Engineer: The target is a type II toxin-antitoxin system HicB family antitoxin from Gammaproteobacteria.

Target sequence: MYDYAIRFEQDDSTPGVAVFCRDLPELNSYGDDKAHAIGEAVDAIESTLSLYVDQRREIPAASQAQPGERVIHLPAVTVAKIALWNEMVRRDMRKADLCRLLGIAQTQGDRLVDFLHNTKMEAMENALSALGLRLSVNIEAA

Starting minibinder sequence: MTPEERERILELIRSLAEAAREEFGLTEEEYEKALKSLRWHIRQGYNSPELIRDGAEVYVRQILRQQRRQQ

This is the structural model for those sequences.
């Protein structure tokens, strides 16, 4: 659903690794090596998603990974934010509308769809519930 | 892509990287990484001016987030 695949590009003339995502063409990241780039991949994805929010765009679902790509597992809170944002976009709902619905301050509402902010899962559950959505959690072997 | 279009995109990439360096105080290493990363967009077919600008913005957001964590 939102397990985005990334791929790496490397030039023998430089020590670093460029990162790309087919589903998020605006994603632009550069790591010291593949391990470092993988360790930074969630941040790269979340920074890209924050751009989509500023542009008021629906966040696309992840495509199936192709050979040579690495699938990145997002934090559950990040997935909840994607769900909340996409539902707001589908309803033509602005952040101010969400704040009025929840009875919360503008800064609290901004944080619910701010991919660069650490938000508690309880806040995400409350916001999604107000839109008639329920979170279901699955635990899988890594 | 024609050679002229490629050169215009490369000029845009240099301009965006320089602006990021000036505005956000990137180190020379960070500036060089930004420049290399944006050049790879051309090689991968992400060569519209809009995608280049958005990619530059995404990179800056990531770097600024990392800087805040180190404080």

Analyst: Every structure and outcome here comes from computed predictions, not from measurement.

Engineer: Would Lys33→Asn/Arg61→Ala in the binder be a gain or a loss for binding?

Analyst: A predicted loss, so the starting design remains the incumbent. Arg61 forms a salt bridge with target Asp54, hydrogen-bonds to target Ser50 and rests against target Leu51, while alanine only grazes target Ser47. Asn33 gives up a salt bridge to target Asp32. Either missing charge could matter.

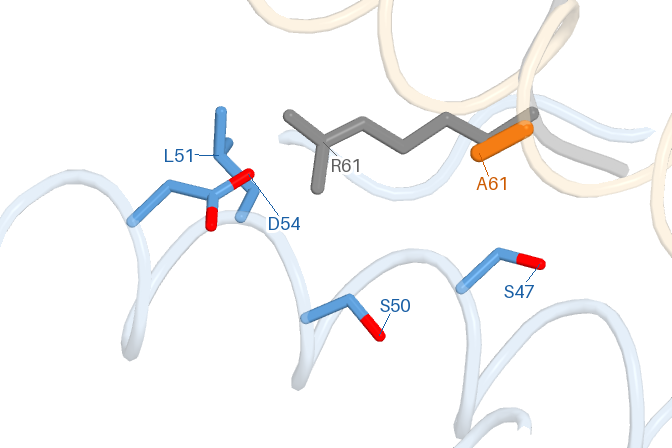
Arg61→Ala, with the old side chain gray, the new one orange, and target Ser47, Ser50, Leu51 and Asp54 blue. The close-ups each come from a single predicted structure, whose polar contacts are dashed; a bond that most other predictions lack is treated as absent in the text.

Engineer: Does the Ser37→Lys/Leu51→Phe variant bind less or more avidly than the incumbent?

Analyst: Far less avidly, by prediction. Lys37 keeps a hydrogen bond to target Asn28, and Phe51 meets target Pro25 and Glu26 as leucine does. The added bulk may fit poorly, but the contacts give no clear cause.

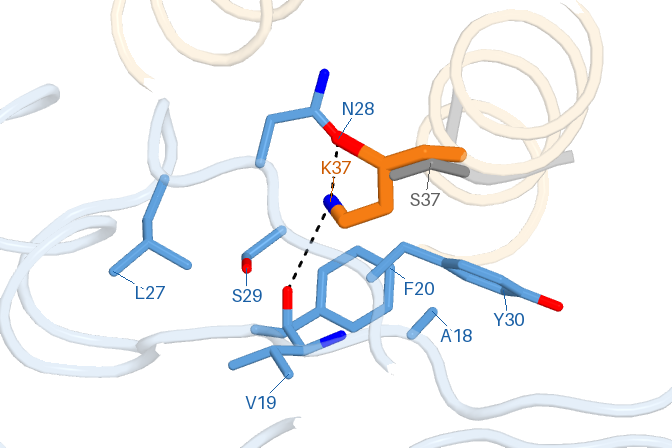
Ser37→Lys among target residues including Ala18, Asn28, Ser29 and Tyr30.

Engineer: Is Tyr46→Trp likely to make the binder stickier?

Analyst: No, predicted binding is about unchanged, and the edit is set aside. This loop residue stays against target Phe20 and trades target Pro25 for Glu26, Leu27 and Asn28. Meanwhile, binder Lys33 loses its salt bridge, so gains and losses may cancel.

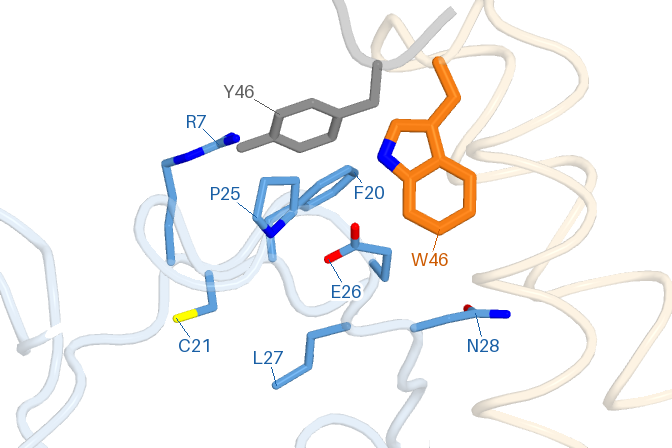
Tyr46→Trp beside target Phe20 and the stretch from Pro25 to Asn28.

Engineer: Assess whether Gln44→Met/Leu51→Ala is likely to gain or lose affinity.

Analyst: Likely neither; predicted affinity holds, and the incumbent stays. Met44 still lies against target Glu9 and Phe20 but lacks the hydrogen bond to target Arg7, and Ala51 makes no lasting contact. Those interactions seem dispensable, unless one edit compensates for the other.

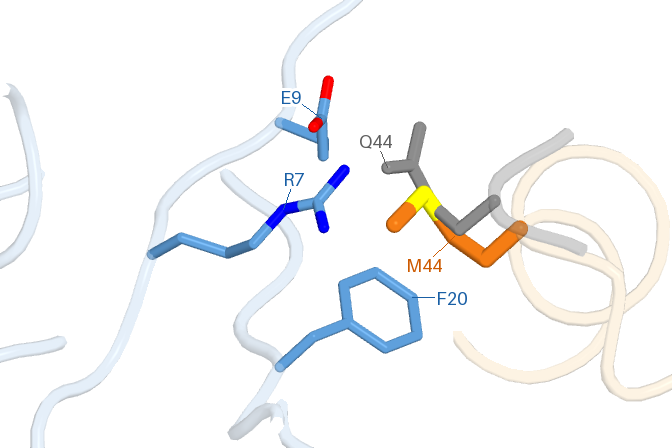
Gln44→Met with target Arg7, Glu9 and Phe20.

Engineer: If we swap in Asp54→Ala/Arg61→Tyr, does the binder hold on any differently?

Analyst: Yes, it is predicted to hold on far more weakly. In helix 3, Ala54 removes a negative charge near target Glu26, but also a hydrogen bond to target Gln55 and contact with target Leu51. Tyr61 replaces the salt bridge to target Asp54 with a hydrogen bond.

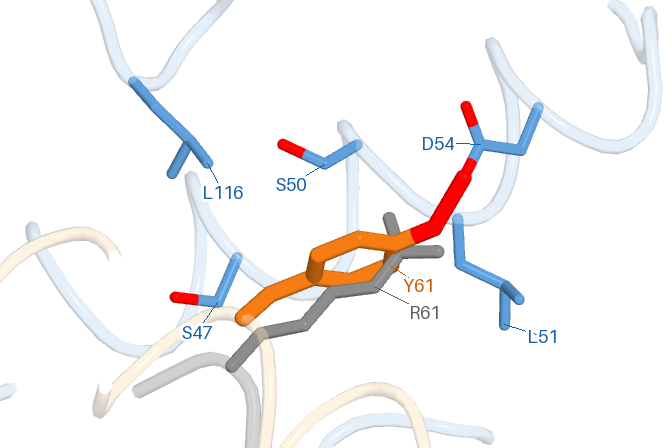
Arg61→Tyr in the paired variant, with target Ser47, Ser50, Leu51, Asp54 and Leu116.

Engineer: Does Arg61→Tyr alone show enhanced affinity over the incumbent?

Analyst: No, computed affinity is diminished. The ring touches target Ser47, Ser50, Leu51 and Leu116, which apparently cannot replace arginine's charge and its hydrogen bonds to target Ser50. The milder drop suggests that Asp54→Ala adds harm in the previous pair.

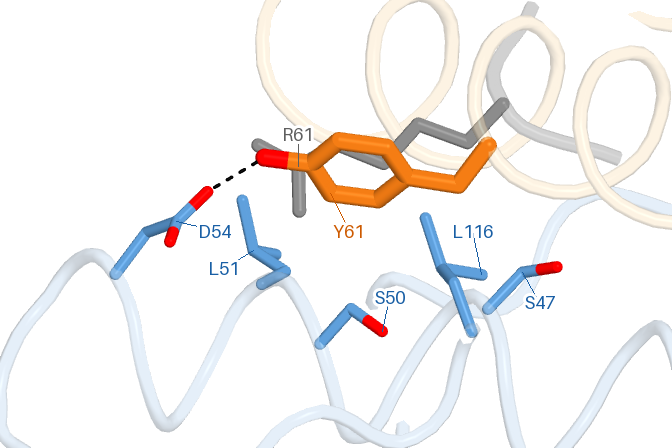
Arg61→Tyr with target Ser47, Ser50, Leu51, Asp54 and Leu116.

Engineer: Would Ser37→Lys/Tyr46→Met be a gain or a loss?

Analyst: A predicted loss. Met46 gives up the aromatic contact with target Phe20 and only brushes target Pro25. Lys37 bonds to the backbone of target Asn28, while binder Lys33 loses its salt bridge. Either edit could be responsible.

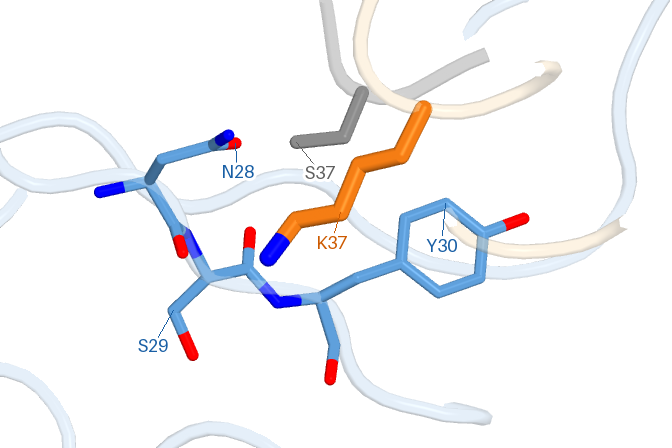
Ser37→Lys with target Asn28, Ser29 and Tyr30.

Engineer: Does the Gln62→Lys variant bind less or more avidly?

Analyst: More avidly, by prediction, and it becomes the incumbent. Lys62, in helix 3, keeps glutamine's hydrogen bond to target Ser29 and its contacts with target Asp43 and Ala44. It adds a salt bridge to target Glu40 and a hydrogen bond from its backbone to target Ser47. Placing a positive charge in this acidic patch probably explains the gain.

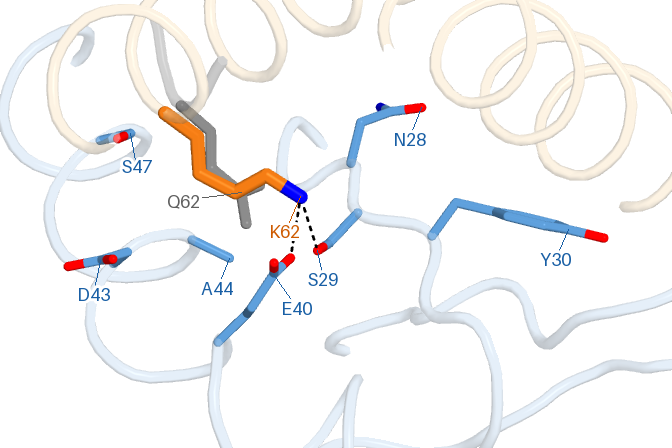
Gln62→Lys with target Ser29, Glu40, Asp43, Ala44 and Ser47.

Engineer: Is Leu38→Val/Gln44→Leu likely to make the binder stickier?

Analyst: No, it is expected to be far less sticky. In helix 2, position 38 still only skims target Asn28, and position 44 still meets target Glu9 and Phe20. Binder Ser37 loses a hydrogen bond to the backbone of target Ser29, but that hardly explains so large a drop.

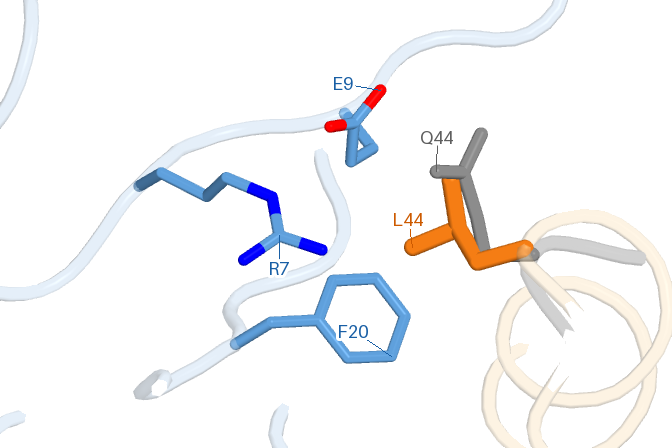
Gln44→Leu with target Arg7, Glu9 and Phe20.

Engineer: Is Glu29→Tyr/Ser37→Leu likely to gain or lose affinity?

Analyst: It is predicted to lose a great deal. Tyr29 turns a like-charge encounter with target Asp32 into a hydrogen bond. Leu37, however, lacks the hydroxyl that bonds to target Asn28 and the backbone of target Ser29. That seems the likelier cost, though the edits are not separated.

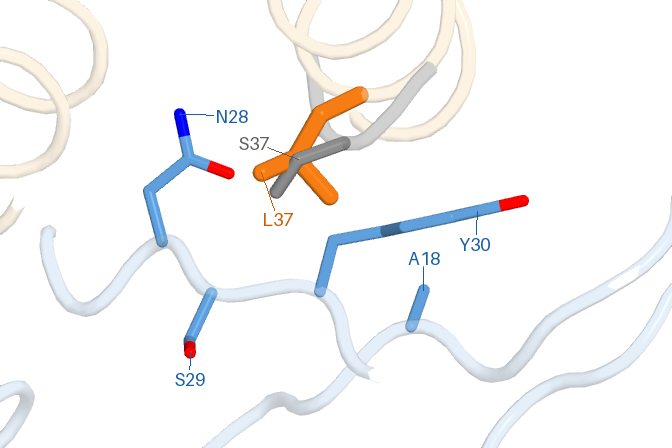
Ser37→Leu with target Ala18, Asn28, Ser29 and Tyr30.

Engineer: With Lys36→Ala/Tyr59→Met, does the binder hold on any differently?

Analyst: Yes, it is predicted to hold on better, and both edits join Lys62 in the incumbent. Ala36 still touches target Tyr30. Met59 leaves that ring but stays against target Asn28 and Ser29, and binder Gln44 regains its hydrogen bond to target Arg7. Slimmer side chains may ease crowding around target Tyr30, but neither edit can take the credit alone.

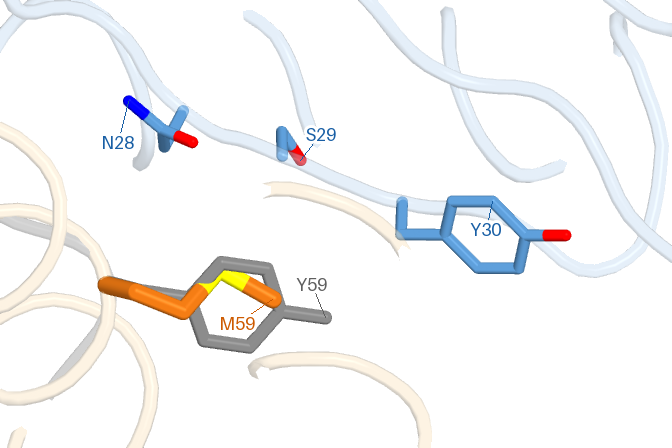
Tyr59→Met with target Asn28, Ser29 and Tyr30.

Engineer: Does Gly55→Gln show enhanced affinity over this incumbent?

Analyst: No, modelled affinity is diminished. Glycine scarcely reaches target Glu26 and Asn28, whereas glutamine presses against both and bonds to the backbone of target Pro25. Yet binder His41 loses its hydrogen bond to the backbone of target Val19. Filling this space may shift how the helices sit.

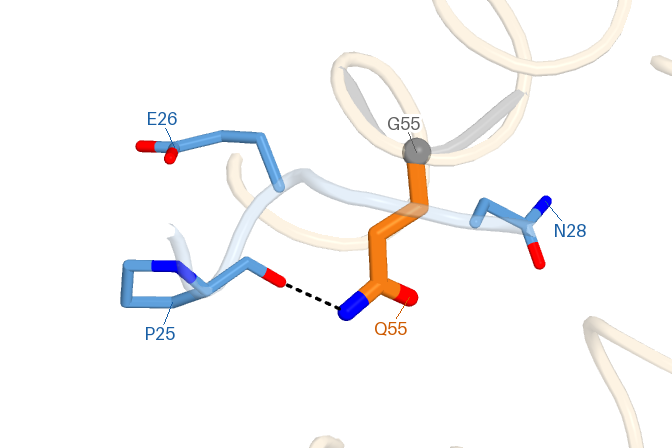
Gly55→Gln with target Pro25, Glu26 and Asn28.

Engineer: Would Lys62→Arg/Arg69→Tyr be a gain or a loss?

Analyst: A computed loss. Arg62 keeps the salt bridge to target Glu40 and adds one to target Asp43. Tyr69, though, gives up its position's bridge to that aspartate and finds no stable partner, and binder Gln66 loses its bond to target Glu40. These losses may outweigh the new bridge.

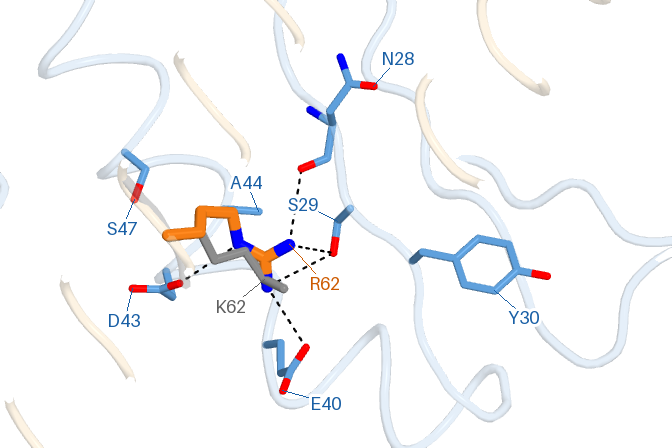
Lys62→Arg with target Asn28, Ser29, Glu40, Asp43, Ala44 and Ser47.

Engineer: Does the Leu51→Ile/Arg65→Val variant bind less or more avidly?

Analyst: Far less avidly, in the prediction. Val65 keeps contact with target Leu116 but forfeits salt bridges to target Asp43 and Glu46. Ile51 retains target Pro25 and loses target Glu26. This pair alone cannot show which matters more.

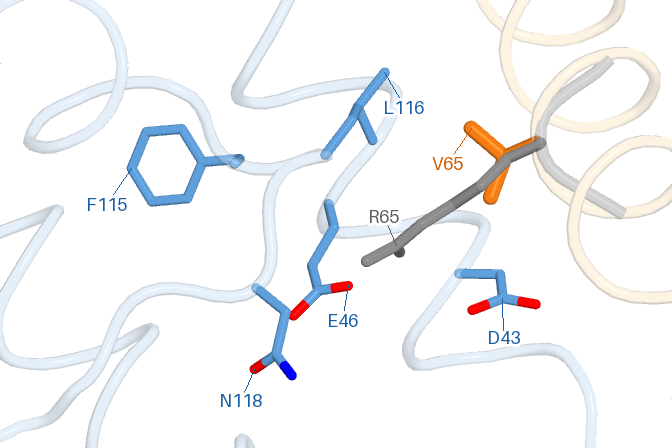
Arg65→Val with target Asp43, Glu46, Phe115, Leu116 and Asn118.

Engineer: Is Asp54→Thr/Val58→Gln likely to make the binder stickier?

Analyst: No, it is expected to be less sticky. Thr54 no longer reaches target Leu51 or Gln55. Gln58 gains hydrogen bonds to target Asn28 and Ser47 but loses valine's contacts with target Glu26 and Leu27. Burying an amide means stripping away its water, a cost the new bonds may not repay.

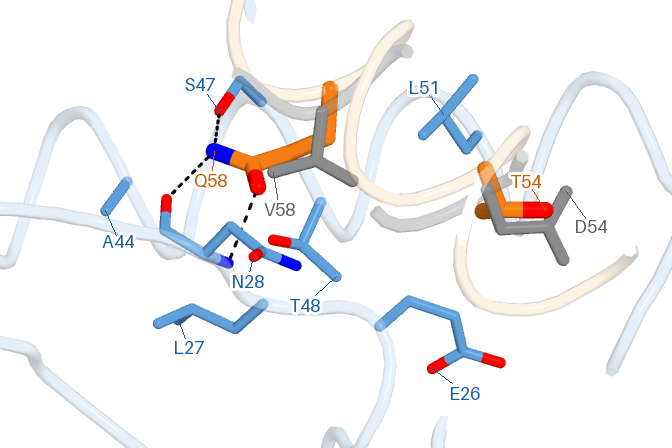
Val58→Gln and Asp54→Thr with target Glu26, Leu27, Asn28, Ser47, Thr48 and Leu51.

Engineer: Assess whether Glu30→Gln/Trp40→Met is likely to gain or lose affinity.

Analyst: It is predicted to lose affinity. Binder position 30 has no persistent contact either way. Trp40 spreads across target Glu9, Gln10, Asp11 and Ala18, while methionine misses Gln10. Losing the broad ring is the more plausible cause.

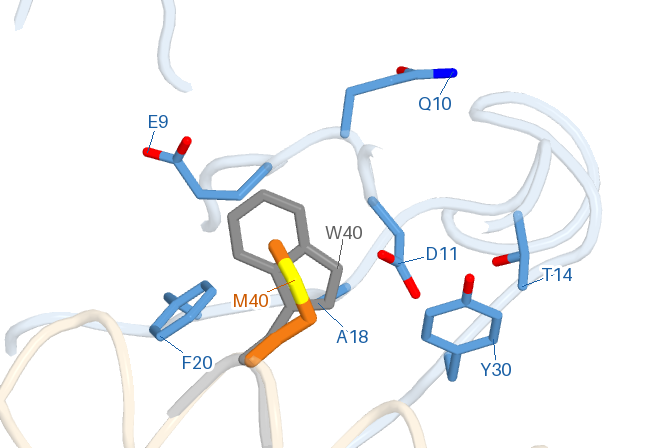
Trp40→Met among target residues including Glu9, Gln10, Asp11 and Ala18.

Engineer: If we swap in Gly55→Gln/Arg65→Val, does the binder hold on any differently?

Analyst: Yes, its predicted hold weakens. Gln55 again presses against target Glu26 and Asn28, binder His41 again loses its bond to target Val19, and Val65 lacks arginine's salt bridges. Gly55→Gln already does worse alone, so the cost of valine remains unclear.

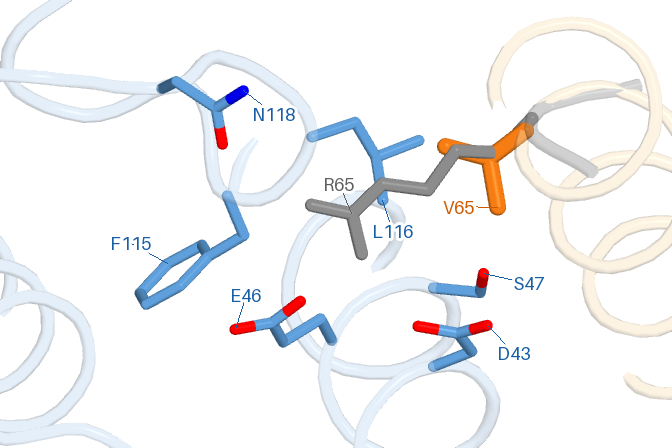
Arg65→Val with target Asp43, Glu46, Ser47 and Leu116.

Engineer: Does Leu51→Ile alone show enhanced affinity?

Analyst: No, predicted affinity is sharply diminished, so this edit could account for the large drop with Leu51→Ile/Arg65→Val. Ile51 loses contact with target Glu26, and binder Ser37, His41 and Gln66 each lose a hydrogen bond. Since alanine is tolerated here in an earlier pair, the missing contact is a weak explanation. Isoleucine's branching next to the backbone may instead disturb the placement of helix 3.

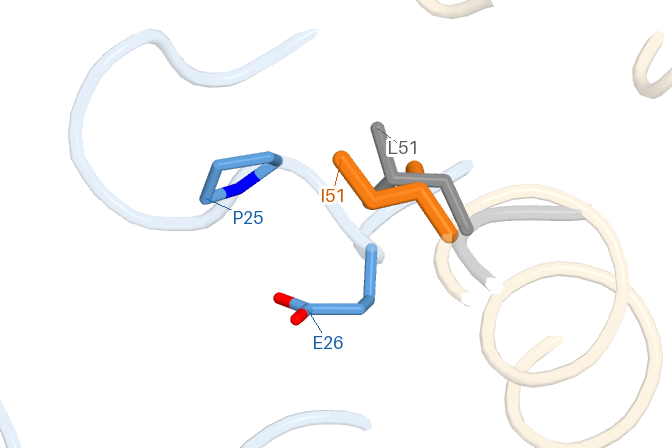
Leu51→Ile with target Pro25 and Glu26.

Engineer: Would Glu32→Ser be a gain or a loss?

Analyst: Neither one, by prediction, and the incumbent stays. This helix 2 position makes no lasting contact with the target as either residue.

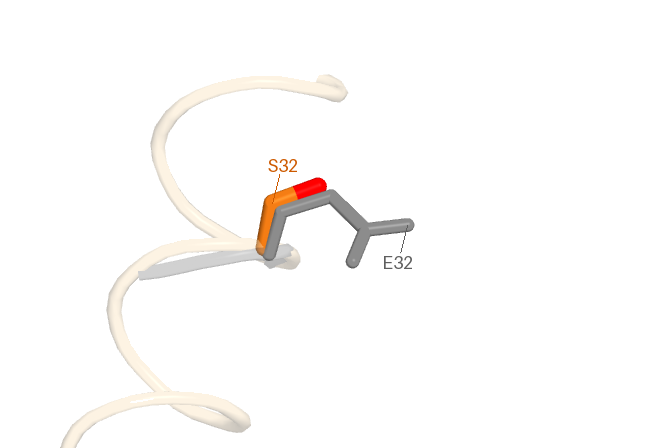
Glu32→Ser, with no target residue near enough to draw.

Engineer: Which design is best overall?

Analyst: The one carrying Lys36→Ala/Tyr59→Met/Gln62→Lys, which is predicted to bind far better than the start, with a confidently modelled interface.

Final sequence: MTPEERERILELIRSLAEAAREEFGLTEEEYEKALASLRWHIRQGYNSPELIRDGAEVMVRKILRQQRRQQ

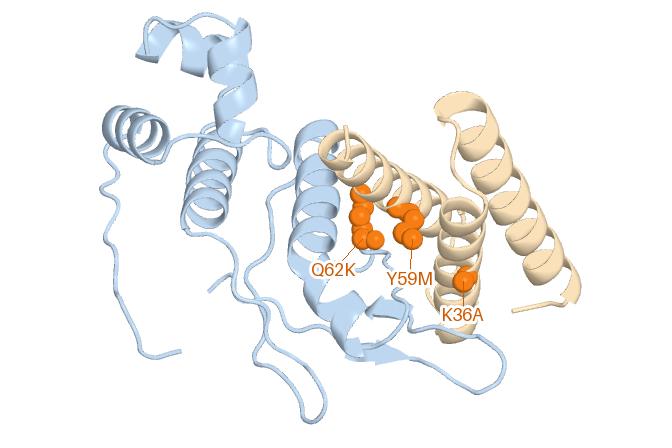
The final complex, with the target pale blue, the binder pale orange, and the changed side chains Ala36, Met59 and Lys62 as orange spheres.

Engineer: What does this target want from a binder?

Analyst: The predictions favor positive charge along binder helix 3, facing target Glu40, Asp43, Glu46 and Asp54. The evidence is cleanest for binder Arg61 and Lys62. Binder Arg65 and Arg69 also form salt bridges, but change only in paired edits. Earlier in that helix, the favored residues are leucine at 51, a hydrogen-bonding aspartate at 54, glycine at 55 and a compact, nonpolar valine at 58. Methionine at 59 is favored together with alanine at 36.

On binder helix 2, the predictions favor a small hydrogen-bonding Ser37 and a broad Trp40, with His41 bonded to the target's backbone and an aromatic residue at loop position 46 against target Phe20. Much of that is inferred from paired edits, and His41 itself is never varied.

They disfavor isoleucine at binder position 51, glutamine at 55 and removing the charge at 61, and every variant with a larger residue at 37 fares worse. Extra contacts at one position are no guarantee of better predicted binding, especially when hydrogen bonds elsewhere give way.